# Side-chain substitutions in a nanobody designed against a Lutispora MoaD/ThiS family protein

Target sequence: MVKVRFFGMIRMKIKESSLEIEADSVSELLKKLPMMFAEIAPADLKNCIIYVNGTDIVKLKLYGTALKEGDEVQVFSPVAGG

Starting nanobody sequence: DVQLVESGGGLVQPGGSLRLSCAASGDIASFKSLGWYRQAPGKQRELVATIDFLDDTKYADSVKGRFTISRDNAKNTVYLQMNSLRPEDTAVYYCNAESLLAFGRTIDYWGQGTLVTVSS

The predicted pose of the binder on its target:
Amino acid sequence: MVKVRFFGMIRMKIKESSLEIEADSVSELLKKLPMMFAEIAPADLKNCIIYVNGTDIVKLKLYGTALKEGDEVQVFSPVAGG
Amino acid sequence: DVQLVESGGGLVQPGGSLRLSCAASGDIASFKSLGWYRQAPGKQRELVATIDFLDDTKYADSVKGRFTISRDNAKNTVYLQMNSLRPEDTAVYYCNAESLLAFGRTIDYWGQGTLVTVSS
């Protein structure tokens, strides 16, 4: 399973600081979040910064970045006023 | 570098159907969004349909219920199924891919276009 940690506004919306999800890619992981949590709308995810094992996905394969068991994904939602 | 190549355009009668394809040189699962735009002679390019990395779709009002965007990540291909075609759908259709860059910025890649003519 992949460990997911939330930061910023999404972290404030849900009570869990982290959870484990089955996903083979970053895009698959992000598609599952609104299905699992009513508090998360798809729009909340469209401008998040995503790290996999400490590396920004812009340095990897972007939303197509492959995930494997034991990977950690960090989801940073933007805060107002930037 | 990303290359997008459209195909499937042509001449069709009103009420007919066409399916456009856009073959990408890169992994389309990586893009923030994929889409179809069109430009009729003397008019500005306009949005037809988009599909984002969450599989959310968006359509121009003029095509809702008639056109369907889809993608096949295994084939690196984006499709536009166009049904119930009208003469006003006549345009050059362009494939678009929006890619994420550093610092929250994006860049658009465009194909060269494929002509769709709806005429009797």
């Amino acid at each position: 399973m992949v460990k997911v940690r939330f930061f910023g506004m999404i972290r404030m919306k849900i009570k869990e600081s982290s959870l484990e999800i089955e996903a083979d890619s970053v895009s698959e992981l992000l598609k599952k979040l609104p299905m699992m949590f009513a508090e998360i709308a798809p729009a909340d995810l469209k401008n998040c910064i995503i790290y996999v094992n400490g590396t920004d996905i812009v340095k990897l394969k972007l939303y197509g970045t492959a995930l494997k068991e034991g990977d950690e994904v960090q989801v940073f939602s933007p805060v107002a006023g930037g | 570098d990303v290359q997008l190549v459209e195909s499937g355009g042509g001449l069709v009668q009103p009420g007919g159907s066409l399916r456009l394809s856009c073959a990408a040189s890169g992994d389309i699962a990586s893009f923030k969004s994929l889409g179809w735009y069109r430009q009729a002679p003397g008019k500005q390019r306009e949005l037809v349909a988009t599909i984002d990395f969450l599989d959310d779709t968006k359509y121009a009002d003029s095509v809702k219920g008639r056109f369907t965007i889809s993608r096949d990540n295994a084939k690196n291909t984006v499709y536009l199924q166009m049904n119930s075609l009208r003469p006003e759908d006549t345009a050059v259709y362009y494939c678009n891919a929006e890619s994420l860059l550093a610092f929250g910025r994006t860049i658009d890649y465009w194909g060269q276009g494929t002509l769709v003519t709806v005429s009797s």

The site comprised helical and loop residues from Ser27 to Gly64 of the target, with Ile49 on a strand. The starting binder met target Leu30, Lys31, Pro42 and Lys46 through CDR2, Lys46, Asn47 and Lys61 to Gly64 through CDR1, and Val58 and Tyr63 through CDR3. Numbering is sequential along each chain, not an antibody scheme. All structures and binding outcomes were predicted by computation rather than measured.

## Trial 1

Changing phenylalanine 53 to aspartate in CDR2 appeared, in the model, to impair binding severely. The ring had rested against target Leu30, Lys46 and Tyr63, and the variant could not be placed reliably. A short, charged side chain probably suited this largely nonpolar surface poorly.

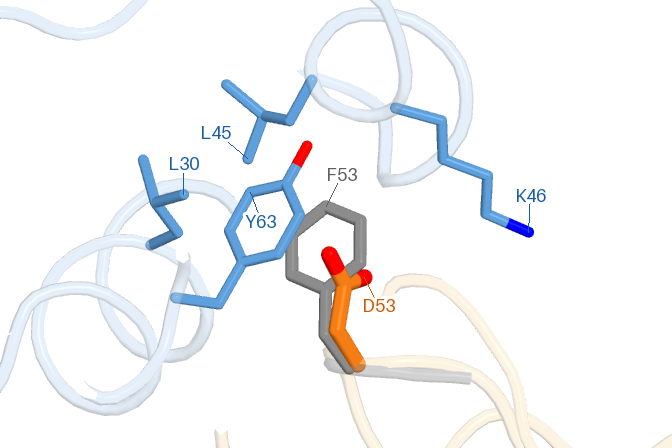
Binder phenylalanine 53 (gray) to aspartate (orange), overlaid on the earlier pose, with target Leu30, Leu45, Lys46 and Tyr63 (blue). These views use one predicted model apiece and draw its polar contacts as dashes; a bond that most other predictions lack is treated as absent in the text.

## Trial 2

Serine 30 to glycine in CDR1, with isoleucine 107 to valine in CDR3, outperformed the starting design in prediction and became the running best. The serine had hydrogen-bonded to the backbone of target Lys61 and touched Leu62; glycine instead formed a backbone-to-backbone hydrogen bond with target Tyr63. Losing the side chain may have let the loop settle closer. Binder position 107 made no persistent contact either way, but neither substitution was tested alone.

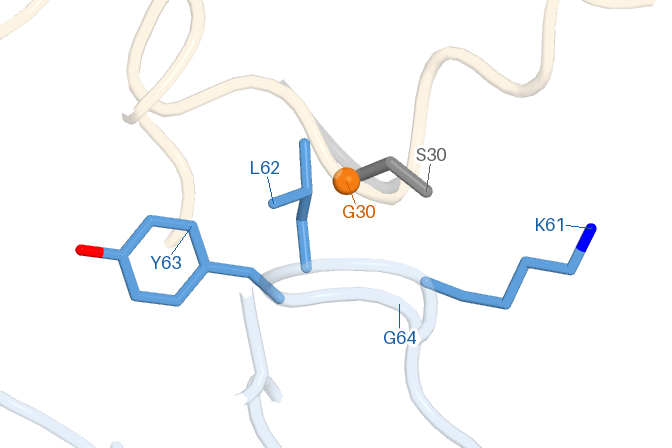
Binder serine 30 to glycine, with target Lys61, Leu62, Tyr63 and Gly64.

## Trial 3

The variant changing lysine 32 to aspartate in CDR1 was predicted to bind far less strongly than the running best. The lysine had hydrogen-bonded to target Asn47 and the Lys46 backbone while lying against Tyr63. No dependable pose emerged with aspartate, which presumably lacked both the reach and the donor group for those interactions.

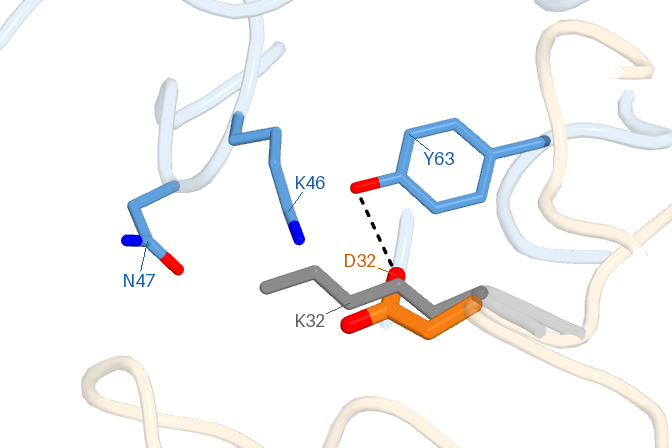
Binder lysine 32 to aspartate, with target Lys46, Asn47 and Tyr63.

## Trial 4

Glycine 30 to tyrosine, with leucine 54 to tryptophan in CDR2, greatly weakened modeled binding and left the pose uncertain. The glycine had bonded to the target Tyr63 backbone, and the leucine had nestled among target Leu30, Lys31, Pro42 and Lys46. Either large ring could have crowded the interface.

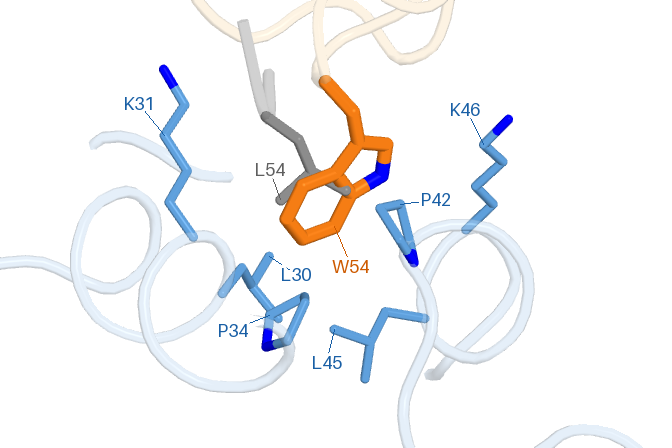
Binder leucine 54 to tryptophan, with target Leu30, Lys31, Pro42 and Lys46.

## Trial 5

Glycine 104 to leucine in CDR3 surpassed the running best in prediction and was carried forward. The glycine had made no lasting contact, whereas leucine reached target Asn47 and Ile49. The added nonpolar packing apparently outweighed the loss of the hydrogen bond from binder Lys32 to target Asn47.

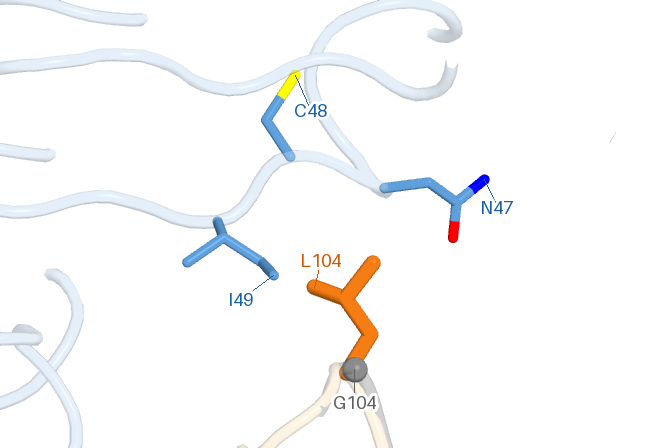
Binder glycine 104 to leucine, with target Asn47, Cys48 and Ile49.

## Trial 6

With alanine 29 to leucine in CDR1 and leucine 54 to histidine, predicted binding was much weaker than for the running best, and no reliable pose was found. The alanine had only grazed target Tyr63 and Gly64. Histidine's rigid ring may have fitted poorly between target Leu30 and Pro42, although either substitution could have been responsible.

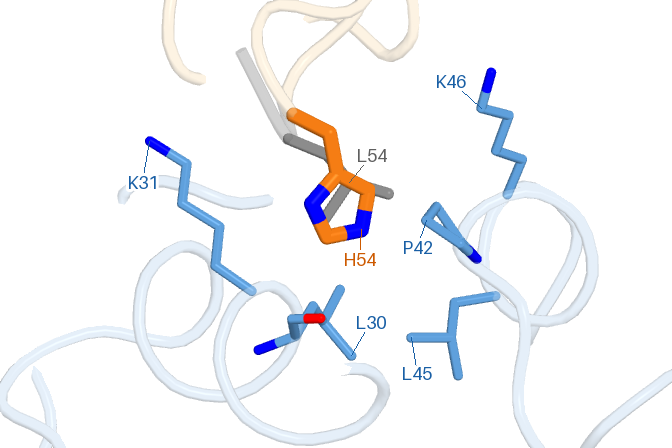
Binder leucine 54 to histidine, with target Leu30, Lys31, Pro42 and Lys46.

## Trial 7

Phenylalanine 53 to leucine, with leucine 101 to isoleucine in CDR3, sharply impaired modeled binding. Leu53 kept contact with target Leu30 and Tyr63 but not Lys46, while binder position 101 still just brushed target Val58. Binder Lys32 regained its bond to target Asn47, but Gly30 lost its bond to target Tyr63 and Leu100 its contact with target Ile57. Hydrophobicity alone may not have replaced the broad phenyl ring.

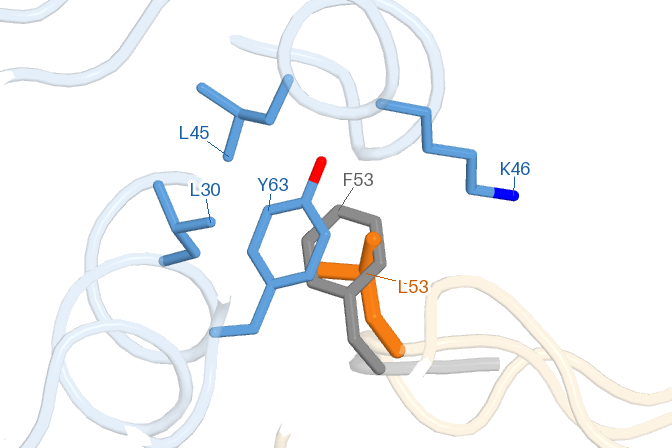
Binder phenylalanine 53 to leucine, with target Leu30, Lys46 and Tyr63.

## Trial 8

Leucine 54 to threonine fell far short of the running best in prediction. Threonine touched only target Lys31, giving up Leu30, Pro42 and Lys46, and was probably too short to span this pocket. Framework Arg71 of the binder no longer lay near the like-charged target Lys31, but any relief was evidently insufficient.

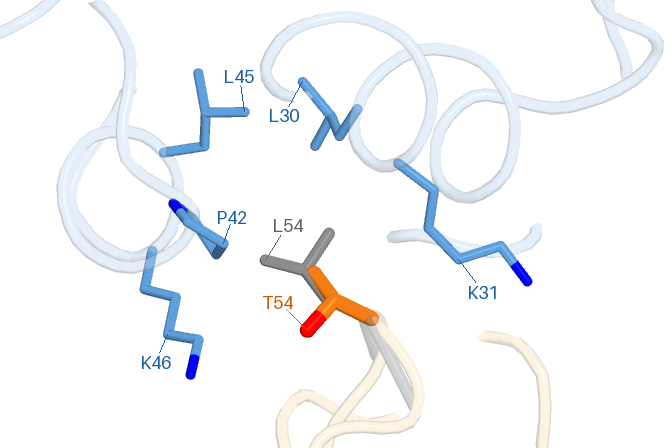
Binder leucine 54 to threonine, with target Leu30, Lys31, Pro42 and Lys46.

## Trial 9

The variant combining phenylalanine 53 to histidine and aspartate 55 to tyrosine in CDR2 was expected to bind far more weakly than the running best, and its placement was uncertain. A smaller, more polar ring replaced the one against target Leu30, Lys46 and Tyr63, and the charge that had paired with target Lys31 was removed. Both could have contributed.

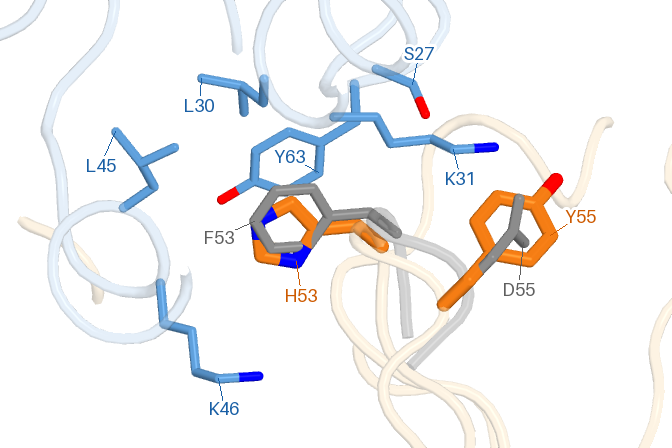
Binder phenylalanine 53 to histidine and aspartate 55 to tyrosine, with target Leu30, Lys31, Lys46 and Tyr63.

## Trial 10

Serine 99 to leucine and leucine 100 to valine, both in CDR3, reduced modeled binding. Binder position 99 lost its faint contact with target Leu62, and Val100 retained target Tyr63 but no longer reached Ile57 or Val58, suggesting that length mattered. Binder Phe103 replaced Leu104 against target Ile49, and Lys32 regained its bond to target Asn47, while Gly30 lost its backbone bond.

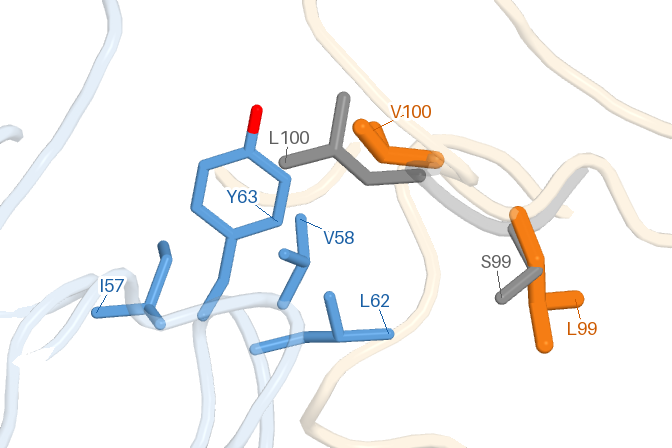
Binder serine 99 to leucine and leucine 100 to valine, with target Ile57, Val58, Leu62 and Tyr63.

## Trial 11

Leucine 54 to valine underperformed the running best in prediction. Valine held target Leu30 and Lys31 but lost Pro42 and Lys46, although binder Phe53 gained target Leu45. The setback was smaller than with the similarly sized threonine, perhaps because valine preserved the Leu30 contact.

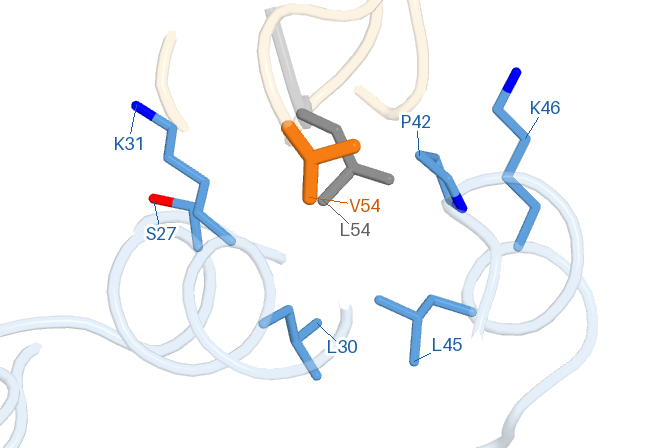
Binder leucine 54 to valine, with target Leu30, Lys31, Pro42, Leu45 and Lys46.

## Trial 12

With aspartate 55 to histidine and alanine 102 to isoleucine in CDR3, computed binding was weaker than for the running best. The salt bridge to target Lys31 gave way to a glancing contact, and binder position 102 remained marginal to target Val58. The lost charge pair was the likelier cause, even though binder Arg71 no longer sat near that lysine.

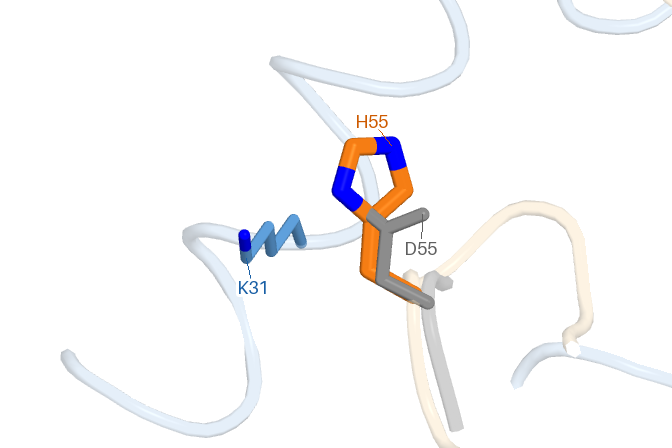
Binder aspartate 55 to histidine, with target Lys31.

## Trial 13

Alanine 29 to leucine, with glycine 30 to isoleucine, greatly impaired modeled binding. Binder Leu29 formed a backbone hydrogen bond with target Gly64, while Ile30 leaned on target Leu62 and lost the backbone bond to Tyr63. Added bulk may have shifted the loop, but this exchange of contacts did not explain the size of the loss.

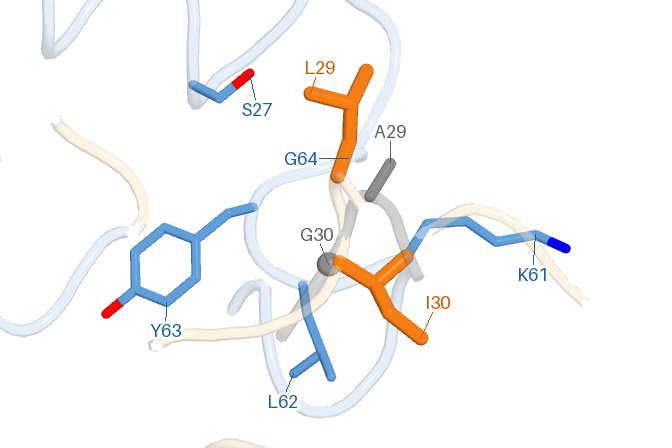
Binder alanine 29 to leucine and glycine 30 to isoleucine, with target Leu62, Tyr63 and Gly64.

## Trial 14

Lysine 32 to phenylalanine, with aspartate 52 to tryptophan in CDR2, trailed the running best in prediction. Both rings lay against target Lys46, replacing a hydrogen bond to its backbone and a salt bridge, and Phe32 kept the contact with target Tyr63. Binder Leu54, Asp56 and Phe103 gained target Leu45, Pro42 and Asn47, respectively, but Leu100 and Leu104 lost target Ile57 and Ile49. The new packing apparently did not offset these losses.

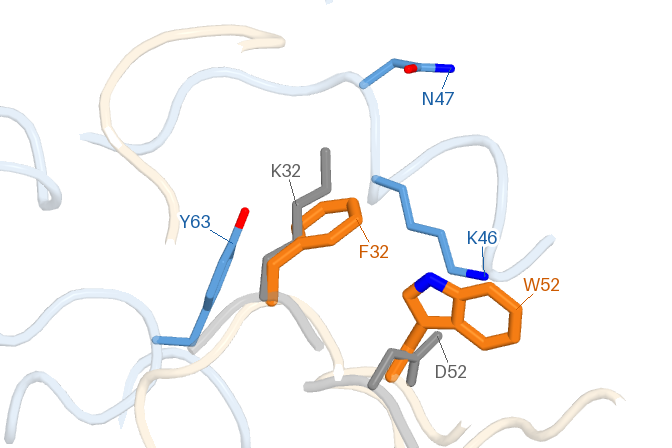
Binder lysine 32 to phenylalanine and aspartate 52 to tryptophan, with target Lys46, Asn47 and Tyr63.

## Trial 15

The variant with phenylalanine 31 to methionine in CDR1 and leucine 54 to glutamine was predicted to bind more strongly than the running best and replaced it. Binder position 31 only skimmed target Tyr63, before and after. Gln54 kept leucine's packing against target Lys31 and Pro42 and hydrogen-bonded to Lys46 and the backbones of Leu30 and Pro42. Binder Lys32 switched its bond from the target Lys46 backbone to Asn47, and Arg71 was no longer close to target Lys31. Glutamine's flexible reach and amide tip plausibly explained the gain, although methionine's share was not isolated.

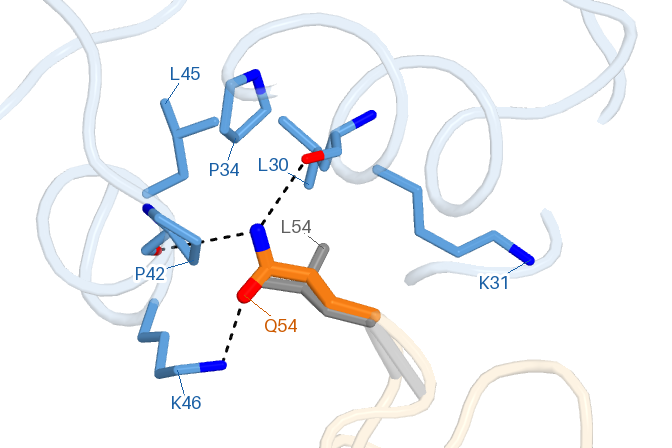
Binder leucine 54 to glutamine, with target Leu30, Lys31, Pro42 and Lys46.

## Trial 16

Glycine 30 to glutamine, with aspartate 56 to glycine in CDR2, severely weakened modeled binding. Binder Gln30 kept the backbone bond to target Tyr63 and added contacts with Lys61 and Leu62, whereas Gly56 gave up a salt bridge to target Lys46. That loss was the visible cost, although a penalty for bulk at binder position 30 remained possible.

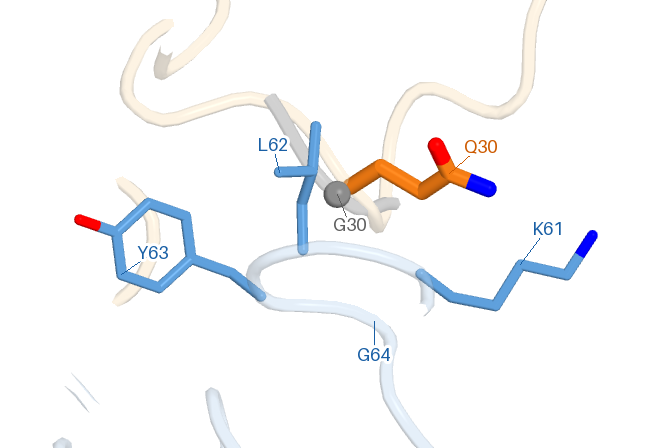
Binder glycine 30 to glutamine, with target Lys61, Leu62, Tyr63 and Gly64.

## Final design and the target's preferences

The best design came from trial 15 and carried Gly30, Met31, Gln54, Leu104 and Val107. It was predicted to bind far better than the starting nanobody, with a confidently modeled interface.

Final sequence: DVQLVESGGGLVQPGGSLRLSCAASGDIAGMKSLGWYRQAPGKQRELVATIDFQDDTKYADSVKGRFTISRDNAKNTVYLQMNSLRPEDTAVYYCNAESLLAFLRTVDYWGQGTLVTVSS

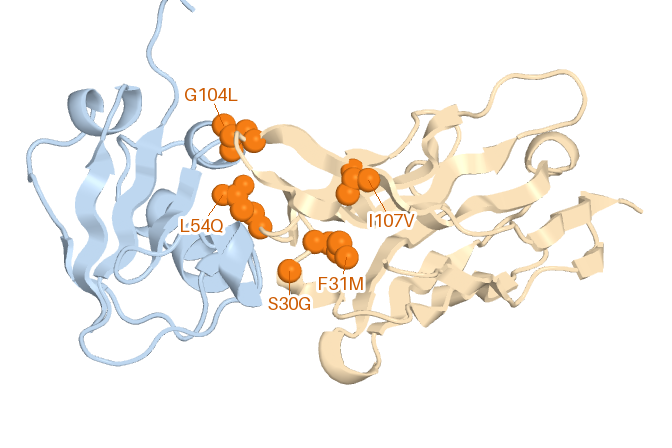
The final complex, with the target in pale blue, the binder in pale orange and substituted side chains as orange spheres.

The predictions favored a CDR2 with phenylalanine at 53 against target Leu30, Lys46 and Tyr63, and glutamine at 54, long enough to bond with the target Leu30 and Pro42 backbones. Around these, aspartates 52 and 56 paired with target Lys46, and aspartate 55 with Lys31. In CDR1, glycine at 30 and lysine at 32 suited target Tyr63 and Asn47. In CDR3, leucine at 100 covered target Ile57, Val58 and Tyr63, and leucine at 104 covered Asn47, Cys48 and Ile49.

The predictions disfavored aspartate at binder positions 32 or 53, short branched side chains at 54, and glycine at 104. On the weaker evidence of paired substitutions, they also argued against bulk at binder positions 29 and 30, rings at 32 or 54, leucine or histidine at 53, a shorter side chain at 100, and removal of any of the three aspartates.